# Mutating a minibinder against a Bacteroidota thioesterase

A tyrosine on an exposed strand marks the binding site on this target, a thioesterase from Bacteroidota. Both a helix and a strand of the starting 81-residue minibinder touch it.

Target sequence: MKNAFRHDIRVRYEETDAMGMVYYGNYARYLEVVRAEMIRAEGLSYVLMEEQGVLMPVLRMNVTYRGIAVYDDLIQAKSVVLGGIGKTITYKTELFVKDRLINESEVELIFLDRARRRPVACPAVFVTALEKFCVF

Starting binder sequence: MSKEFDDDEELTEEEEELVEQLAEELVENGAFDLQDSDGNFVEFKYIKKDFFGGFPVPVTVTVPKKYAKRLLEAMERLRRR

Predicted complex (target, then binder):
């Protein structure tokens, strides 16, 4: 675990079109799953973040579509945090099927105080949990 | 003319479906294409109208250059509908 969080996602029939190919929009869902599982692996969750009054809306998204996944493929995700964690966090995620890179992305999120609708720093407990995945 | 159908068969069915799906997304969101910066990729950008926290989200979609011609052709076709 030298910085990369790893998570596997089995493609389910409901995620595919009539040809068995993953709908492109489901890749964003897979990226969200990977982010959620990263923090959950550390004993936390986005629900806990929201209970503290902090939302994490997406600020920007860059996705490179290199290939496709089909029904019953095992998508092997590798994800890191680019740079430090402050008022924003940037995830770099790569999706593989049988060692072929099919998708890569950068997703930047901002930590937002729900009540004031202003940026805030990521709560310290979450920074501590996620620091191991940071790459500079 | 009908012989250009053979050129279309150079992409797999899966690659053609990916191109079609991306073209629909790009046209629906009013995407702008950007010139390739000497890489093997082409970028398209748009603002997602769905909000998280009420803010528009810039999205960049990048594809290998080998898909670019078919993607632009599909986008042109869809815009004419």
């Amino acid at each position: 675990m030298k910085n990369a969080f790893r998570h596997d996602i089995r493609v389910r029939y409901e995620e595919t079109d009539a040809m068995g190919m993953v709908y492109y929009g489901n890749y964003a869902r897979y990226l969200e799953v990977v982010r959620a599982e990263m923090i959950r692996a550390e004993g936390l969750s986005y629900v806990l973040m929201e209970e503290q009054g902090v939302l994490m809306p997406v600020l920007r998204m860059n996705v490179t579509y290199r290939g496709i996944a089909v029904y019953d493929d095992l998508i092997q995700a590798k994800s890191v945090v680019l740079g430090g964690i402050g008022k924003t966090i940037t995830y770099k995620t790569e999706l593989f099927v049988k060692d072929r890179l099919i998708n890569e992305s950068e997703v930047e999120l901002i930590f937002l105080d729900r009540a004031r609708r202003r940026p805030v720093a990521c709560p310290a407990v979450f920074v501590t949990a996620l620091e191991k995945f940071c790459v500079f | 003319m009908s012989k250009e159908f053979d050129d279309d068969e150079e992409l797999t069915e899966e690659e053609e479906e990916l191109v079609e799906q991306l073209a629909e997304e790009l046209v629906e969101n009013g995407a702008f294409d950007l010139q390739d910066s000497d890489g093997n990729f082409v970028e398209f950008k748009y603002i997602k109208k769905d909000f998280f926290g009420g803010f528009p989200v810039p999205v960049t979609v990048t594809v290998p250059k080998k898909y670019a011609k078919r993607l632009l052709e599909a986008m042109e076709r869809l815009r004419r509908r």

That residue is target Tyr65. Binder strand 2 pairs with the strand carrying it, while binder helix 1 lies across target Met19, Met21, Tyr24 and Ile68. All structures and outcomes here come from comparing computed models, not from measurement. Each variant is built on, and judged against, the best design so far, called the reference.

## p.Glu13Asp/p.Leu22Glu/p.Val57Met/p.Thr60Ile

In binder helix 1, Glu13 touches target Met19, and Leu22 target Tyr24 and Tyr65. In strand 2, Val57 touches target Val58 and Arg60, while Thr60 hydrogen-bonds to target Met61, Asn62 and Val63. The predicted verdict is a large loss. No reliable pose emerges, and the four effects cannot be separated.

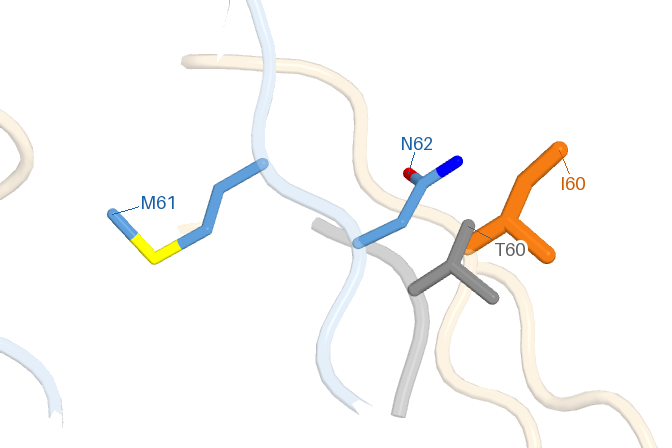
p.Thr60Ile laid onto the reference pose, with the old side chain gray, the new one orange, and target Met61 and Asn62 blue. Only one of the repeated predictions is pictured each time, with dashes for its possible hydrogen bonds; the text goes by what most predictions agree on, which may be fewer bonds.

## p.Leu22Gln

Binder Leu22 rests against target Tyr24 and Tyr65. With glutamine there, the binder is predicted to fall far short of the reference. It cannot be placed with confidence, probably because a polar amide is a poor substitute for leucine against two aromatic rings.

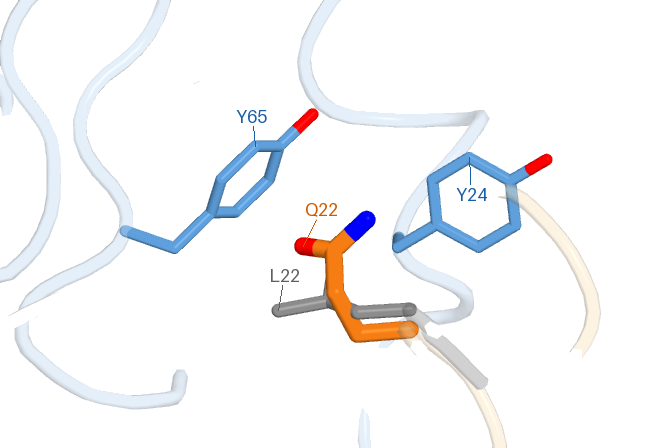
p.Leu22Gln laid onto the reference pose, beside target Tyr24 and Tyr65.

## p.Leu22Phe

Phenylalanine replaces the same leucine beside the two target tyrosines. This binder is expected to grip the target less well. The ring touches both, but binder Pro64 loses target Arg66, suggesting that the extra bulk shifts the fit.

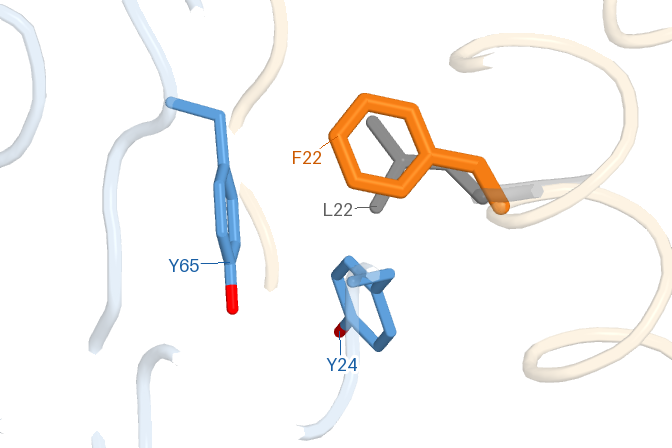
p.Leu22Phe with target Tyr24 and Tyr65.

## p.Leu22Tyr

Tyrosine now takes the place of binder Leu22 against target Tyr24 and Tyr65. Predicted affinity roughly matches the reference, so leucine stays. The new residue gives up target Tyr24 but touches Tyr65 and hydrogen-bonds to its backbone. Binder Glu25 and Glu28 also gain hydrogen bonds, to target Tyr65 and Tyr24 respectively. These bonds may offset the cost of fitting a ring.

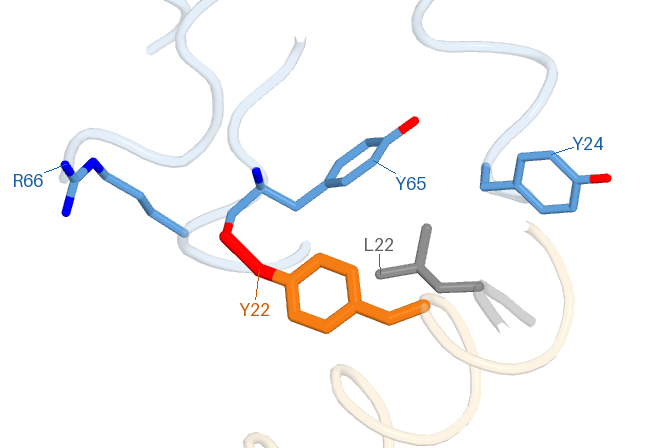
p.Leu22Tyr with target Tyr24, Tyr65 and Arg66.

## p.Val57Gln

Binder Val57, on strand 2, contacts target Val58 and Arg60. The prediction flags glutamine as an affinity loss. Gln57 keeps only target Val58, and binder Pro64 loses target Arg66, although binder Phe55 reaches target Leu112. Valine's compact, branched shape probably suits the strand better.

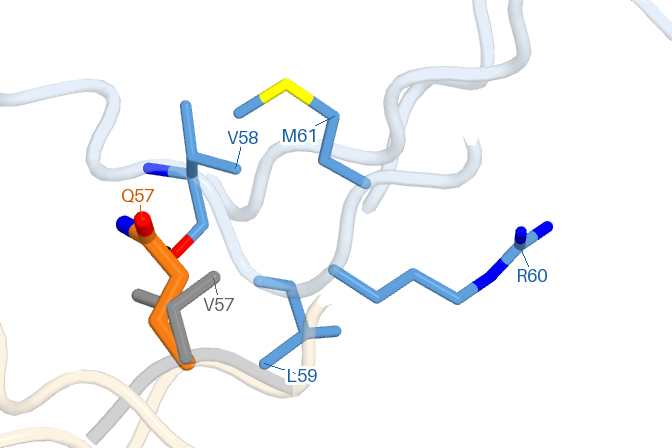
p.Val57Gln with target Val58, Leu59, Arg60 and Met61.

## p.Thr62Ser

Binder Thr62 pairs its backbone with target Val63 and Tyr65 and leans on target Thr64. The computed verdict is neutral, and threonine stays. Serine preserves all these contacts, so the missing methyl group seems dispensable.

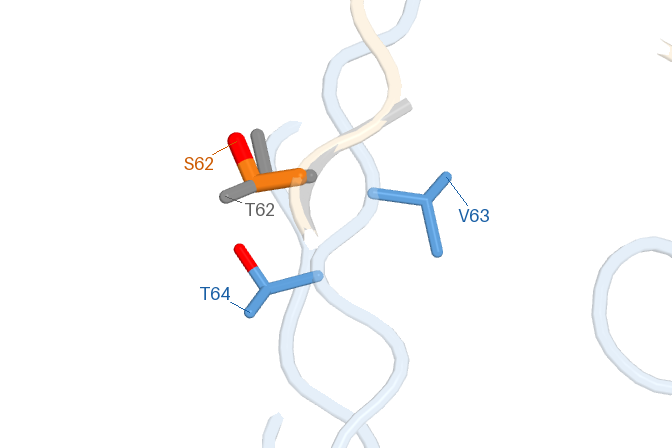
p.Thr62Ser with target Val63 and Thr64.

## p.Glu14His/p.Gln21Leu/p.Val57Leu/p.Val59Thr

Binder Glu14 touches target Met21 and Ile68, and binder Gln21 hydrogen-bonds to target Asp17 and the Tyr24 backbone. On the binder's strand, Val57 meets target Val58 and Arg60, while Val59 grazes target Met61. The modelled variant underperforms the reference. Its pose is uncertain; leucine cannot make glutamine's side-chain hydrogen bonds, but any of the mutations could contribute.

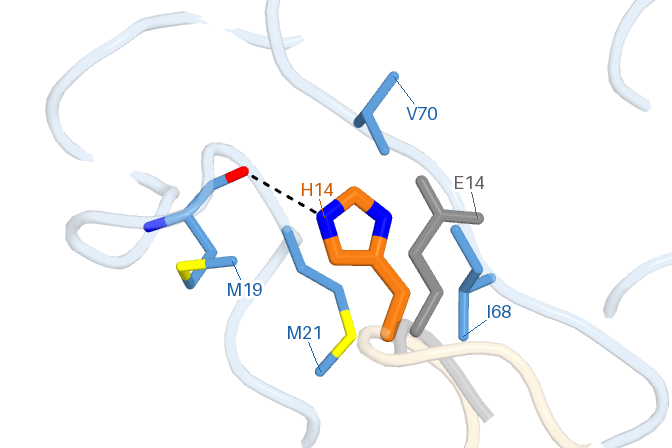
p.Glu14His with target Met19, Met21, Ile68 and Val70.

## p.Leu22Arg

Arginine replaces binder Leu22, the neighbour of target Tyr24 and Tyr65. The predicted grip is far weaker. No dependable pose is found, and as with glutamine, a strongly polar group seems ill suited to this aromatic patch.

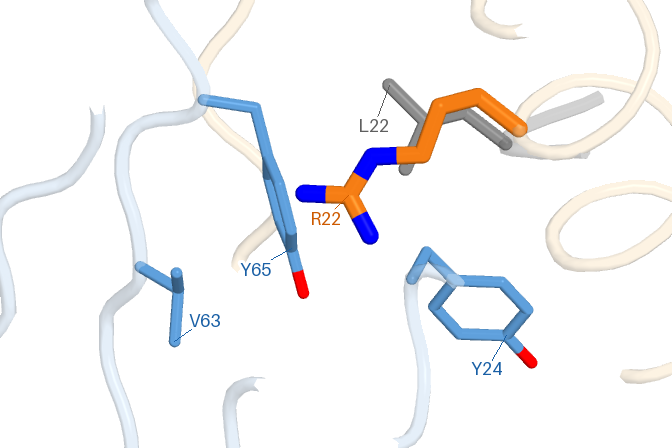
p.Leu22Arg laid onto the reference pose, near target Tyr24, Val63 and Tyr65.

## p.Pro58Lys

Binder Pro58, in strand 2, touches target Arg60 and pairs with the backbone of target Met61. With lysine, predicted affinity increases, and this variant becomes the reference. Lys58 adds a backbone hydrogen bond to target Leu59, and binder Phe55 meets target Leu112. Proline lacks a backbone NH, so the gain plausibly reflects fuller strand pairing more than lysine's charge.

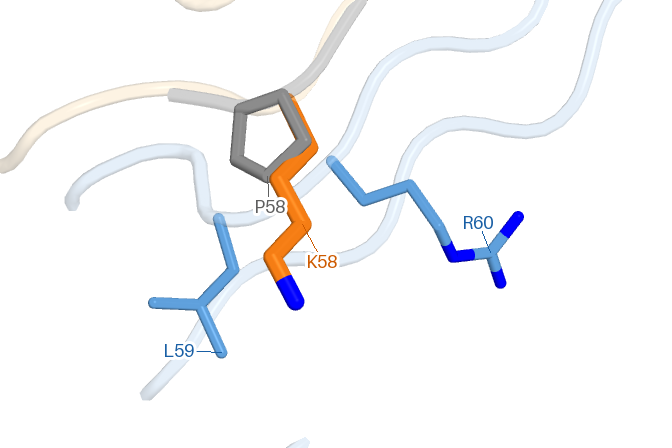
p.Pro58Lys with target Leu59 and Arg60.

## p.Leu18Tyr/p.Leu22Trp/p.Val57Phe/p.Pro64Trp

In this reference, binder Leu18 touches target Tyr65 and Ile68, Leu22 target Tyr65, Val57 target Val58 and Arg60, and Pro64 target Arg66. The predicted verdict is a heavy loss. Every new ring reaches the target, but binder Tyr18 loses target Tyr65, and binder Thr60 loses its hydrogen bond to target Asn62. Their combined bulk may distort the interface.

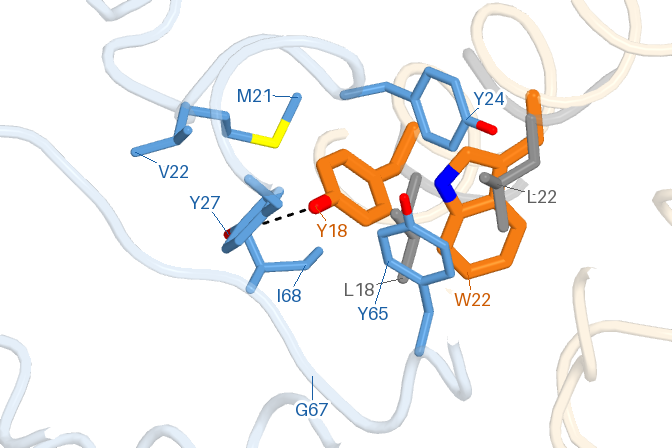
p.Leu18Tyr/p.Leu22Trp with target residues including Met21, Tyr24, Tyr65 and Ile68.

## p.Glu13Pro

Binder Glu13, early in helix 1, has no stable target contact in this reference. With proline, the binder is predicted to perform about the same, and glutamate stays. Pro13 only brushes target Met19. A helix's first turn often tolerates proline, which may apply here.

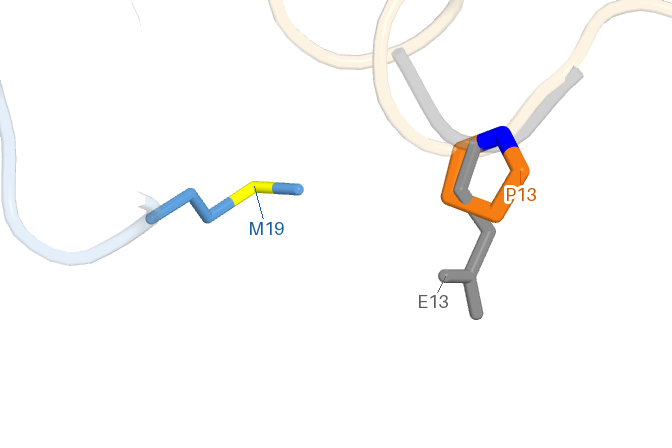
p.Glu13Pro with target Met19.

## p.Tyr67His

Binder Tyr67, in helix 2, hydrogen-bonds to the backbone of target Arg66. With histidine, the modelled grip weakens. His67 merely skims target Tyr65 and Arg66, and is probably too short to make that bond.

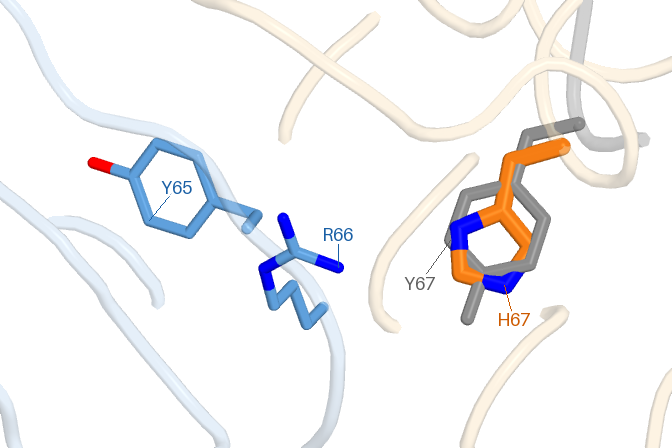
p.Tyr67His with target Tyr65 and Arg66.

## p.Glu14Tyr

Binder Glu14, in helix 1, lies against target Met21 and Ile68. Tyrosine raises predicted affinity and is carried forward alongside Lys58. It keeps both contacts and adds target Met19 and Val70, while binder Leu18 picks up target Met21. A ring likely covers this nonpolar patch better than a carboxylate does.

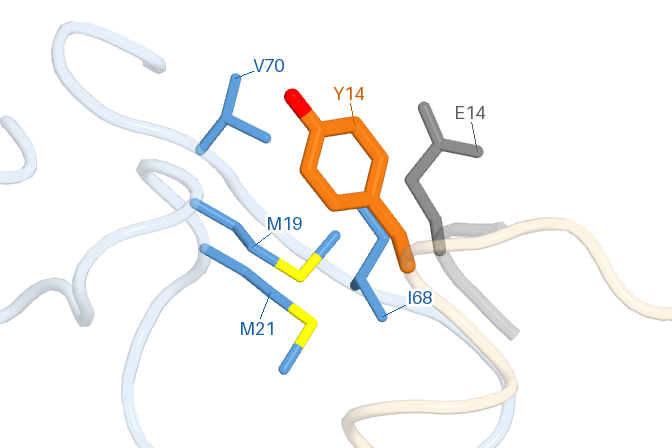
p.Glu14Tyr with target Met19, Met21, Ile68 and Val70.

## p.Val59Met

Binder Val59, in strand 2, hardly reaches target Met61. Methionine is flagged as making little difference to predicted affinity, so the reference stands. Met59 does settle against target Met61, but the closer contact brings no evident benefit.

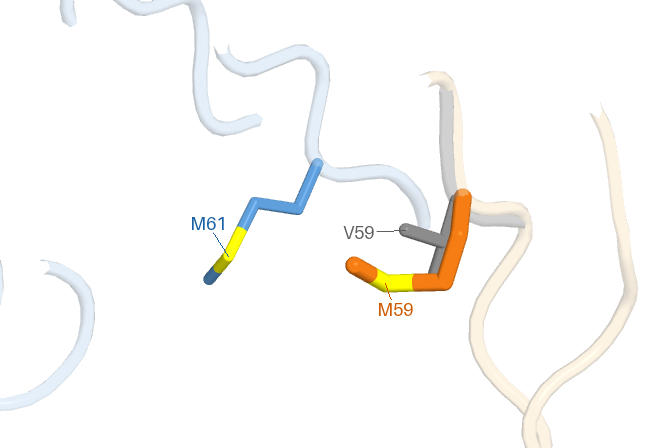
p.Val59Met with target Met61.

## p.Glu17Arg/p.Leu18Val/p.Leu22Phe/p.Val63Ser

Binder Glu17 touches target Met19 and Met21, close to the like charge of target Asp17. Binder Leu18 contacts target Met21, Tyr65 and Ile68, Leu22 meets target Tyr24 and Tyr65, and binder Val63 grazes target Tyr65. The computed verdict is a large loss. Arg17 forms a salt bridge with target Asp17, but Val18 and Ser63 both lose target Tyr65. Poorer packing may outweigh the bridge, especially as p.Leu22Phe is unfavorable alone in the starting design.

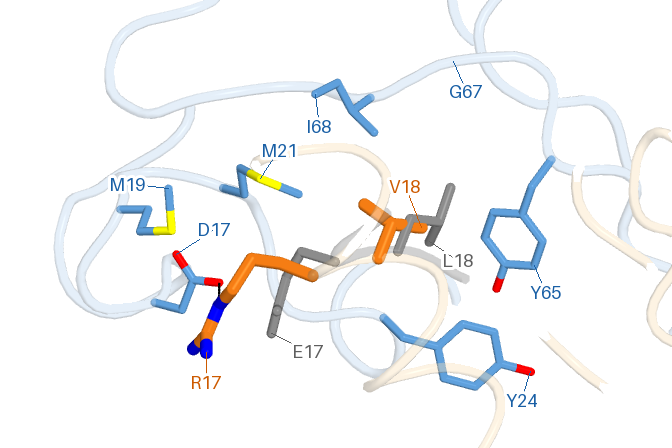
p.Glu17Arg/p.Leu18Val with target residues including Asp17, Met21, Tyr65 and Ile68.

## p.Glu17Arg/p.Asp33Glu/p.Val59Met/p.Leu78Ile

Binder Glu17 sits by target Asp17, Met19 and Met21, and Val59 skims target Met61. Binder Asp33, in a loop, and Leu78, in helix 2, make no lasting target contact. This variant is predicted to outperform the reference and replaces it. Arg17 forms a salt bridge with target Asp17, while binder Met59 and Phe51 contact target Met61. Since p.Val59Met alone is neutral, turning repulsion into attraction is a plausible explanation, though no variant isolates it.

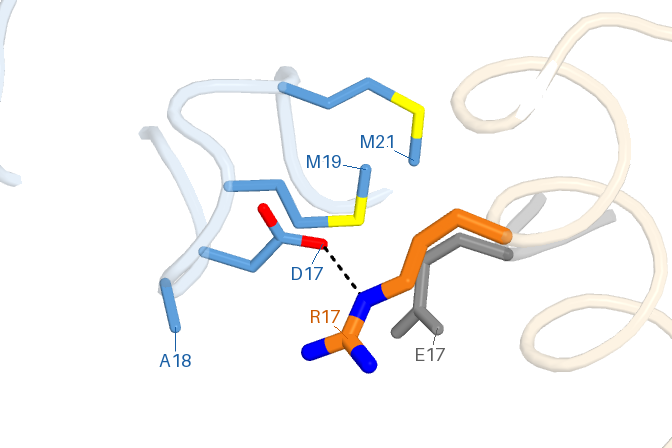
p.Glu17Arg with target Asp17, Ala18, Met19 and Met21.

## p.Glu25Asn

Binder Glu25, in helix 1, touches and hydrogen-bonds to target Tyr24. With asparagine, the expected grip is about the same, and glutamate stays. Asn25 keeps both interactions, suggesting that the charge is unnecessary.

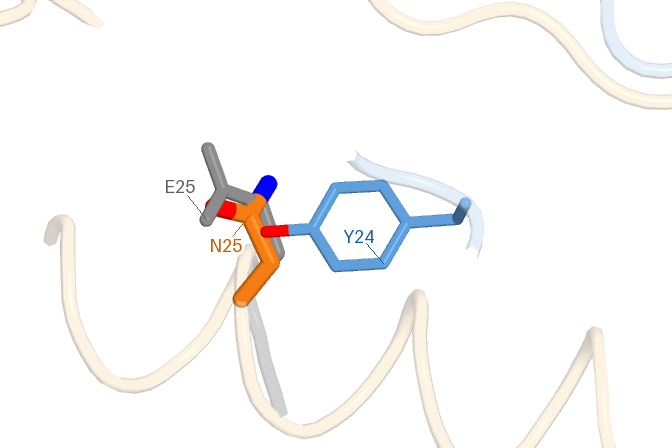
p.Glu25Asn with target Tyr24.

## p.Gln21Pro

Binder Gln21 lies against target Tyr23 and Tyr24, hydrogen-bonding to target Asp17 and the Tyr24 backbone. With proline, predicted affinity drops far below the reference. Pro21 retains only packing against target Tyr24, binder Leu18 loses target Tyr65, and binder Tyr67 loses its bond to target Arg66. Besides removing hydrogen bonds, a mid-helix proline probably bends helix 1.

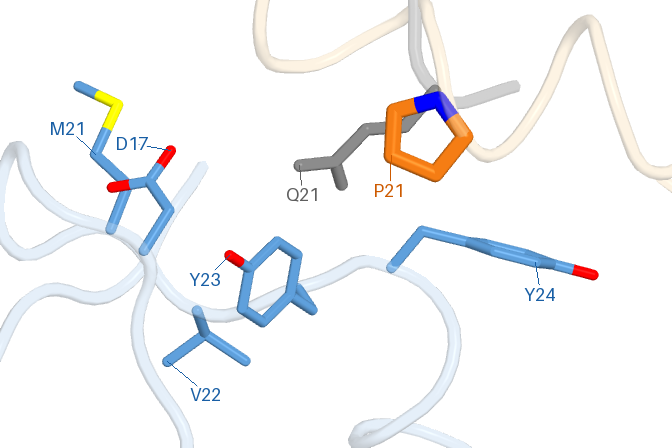
p.Gln21Pro with target Asp17, Met21, Val22, Tyr23 and Tyr24.

## The resulting design

The best design carries p.Glu14Tyr/p.Glu17Arg/p.Asp33Glu/p.Pro58Lys/p.Val59Met/p.Leu78Ile and is predicted to bind far better than the start, with a confidently modelled interface.

Final binder sequence: MSKEFDDDEELTEYEERLVEQLAEELVENGAFELQDSDGNFVEFKYIKKDFFGGFPVKMTVTVPKKYAKRLLEAMERIRRR

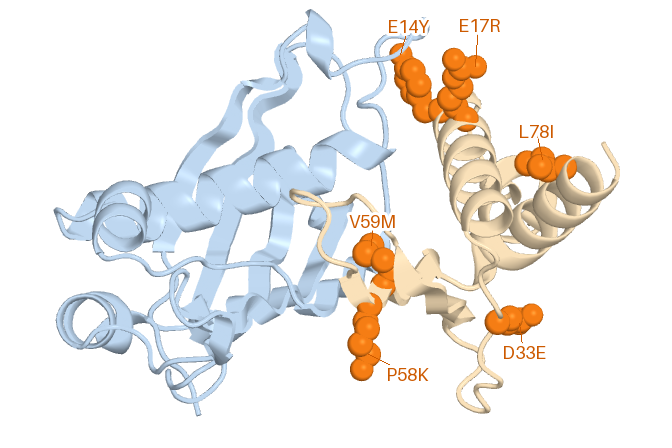
The whole final complex, with the target pale blue, the binder pale orange, and side chains that differ from the start as orange spheres.

## What this target wants from a binder

The predictions favor a binder strand whose positions 58, 60 and 62 pair with the target backbone from Leu59 to Tyr65. Position 58 appears to benefit from a backbone NH, and 62 accepts threonine or serine. Valine is preferred to glutamine at 57, and tyrosine to histidine at 67, where it reaches the backbone of target Arg66.

On binder helix 1, they favor tyrosine at 14 over the target's nonpolar patch, glutamine at 21 for hydrogen bonding, and leucine at 22 against target Tyr24 and Tyr65, where tyrosine is also tolerated. Glutamate or asparagine serves at 25. Arginine at 17, facing target Asp17, and leucine at 18 have support only from combined mutations.

The predictions argue against glutamine, arginine or phenylalanine at binder position 22, proline at 21 or 58, and crowding several large rings into the interface at once.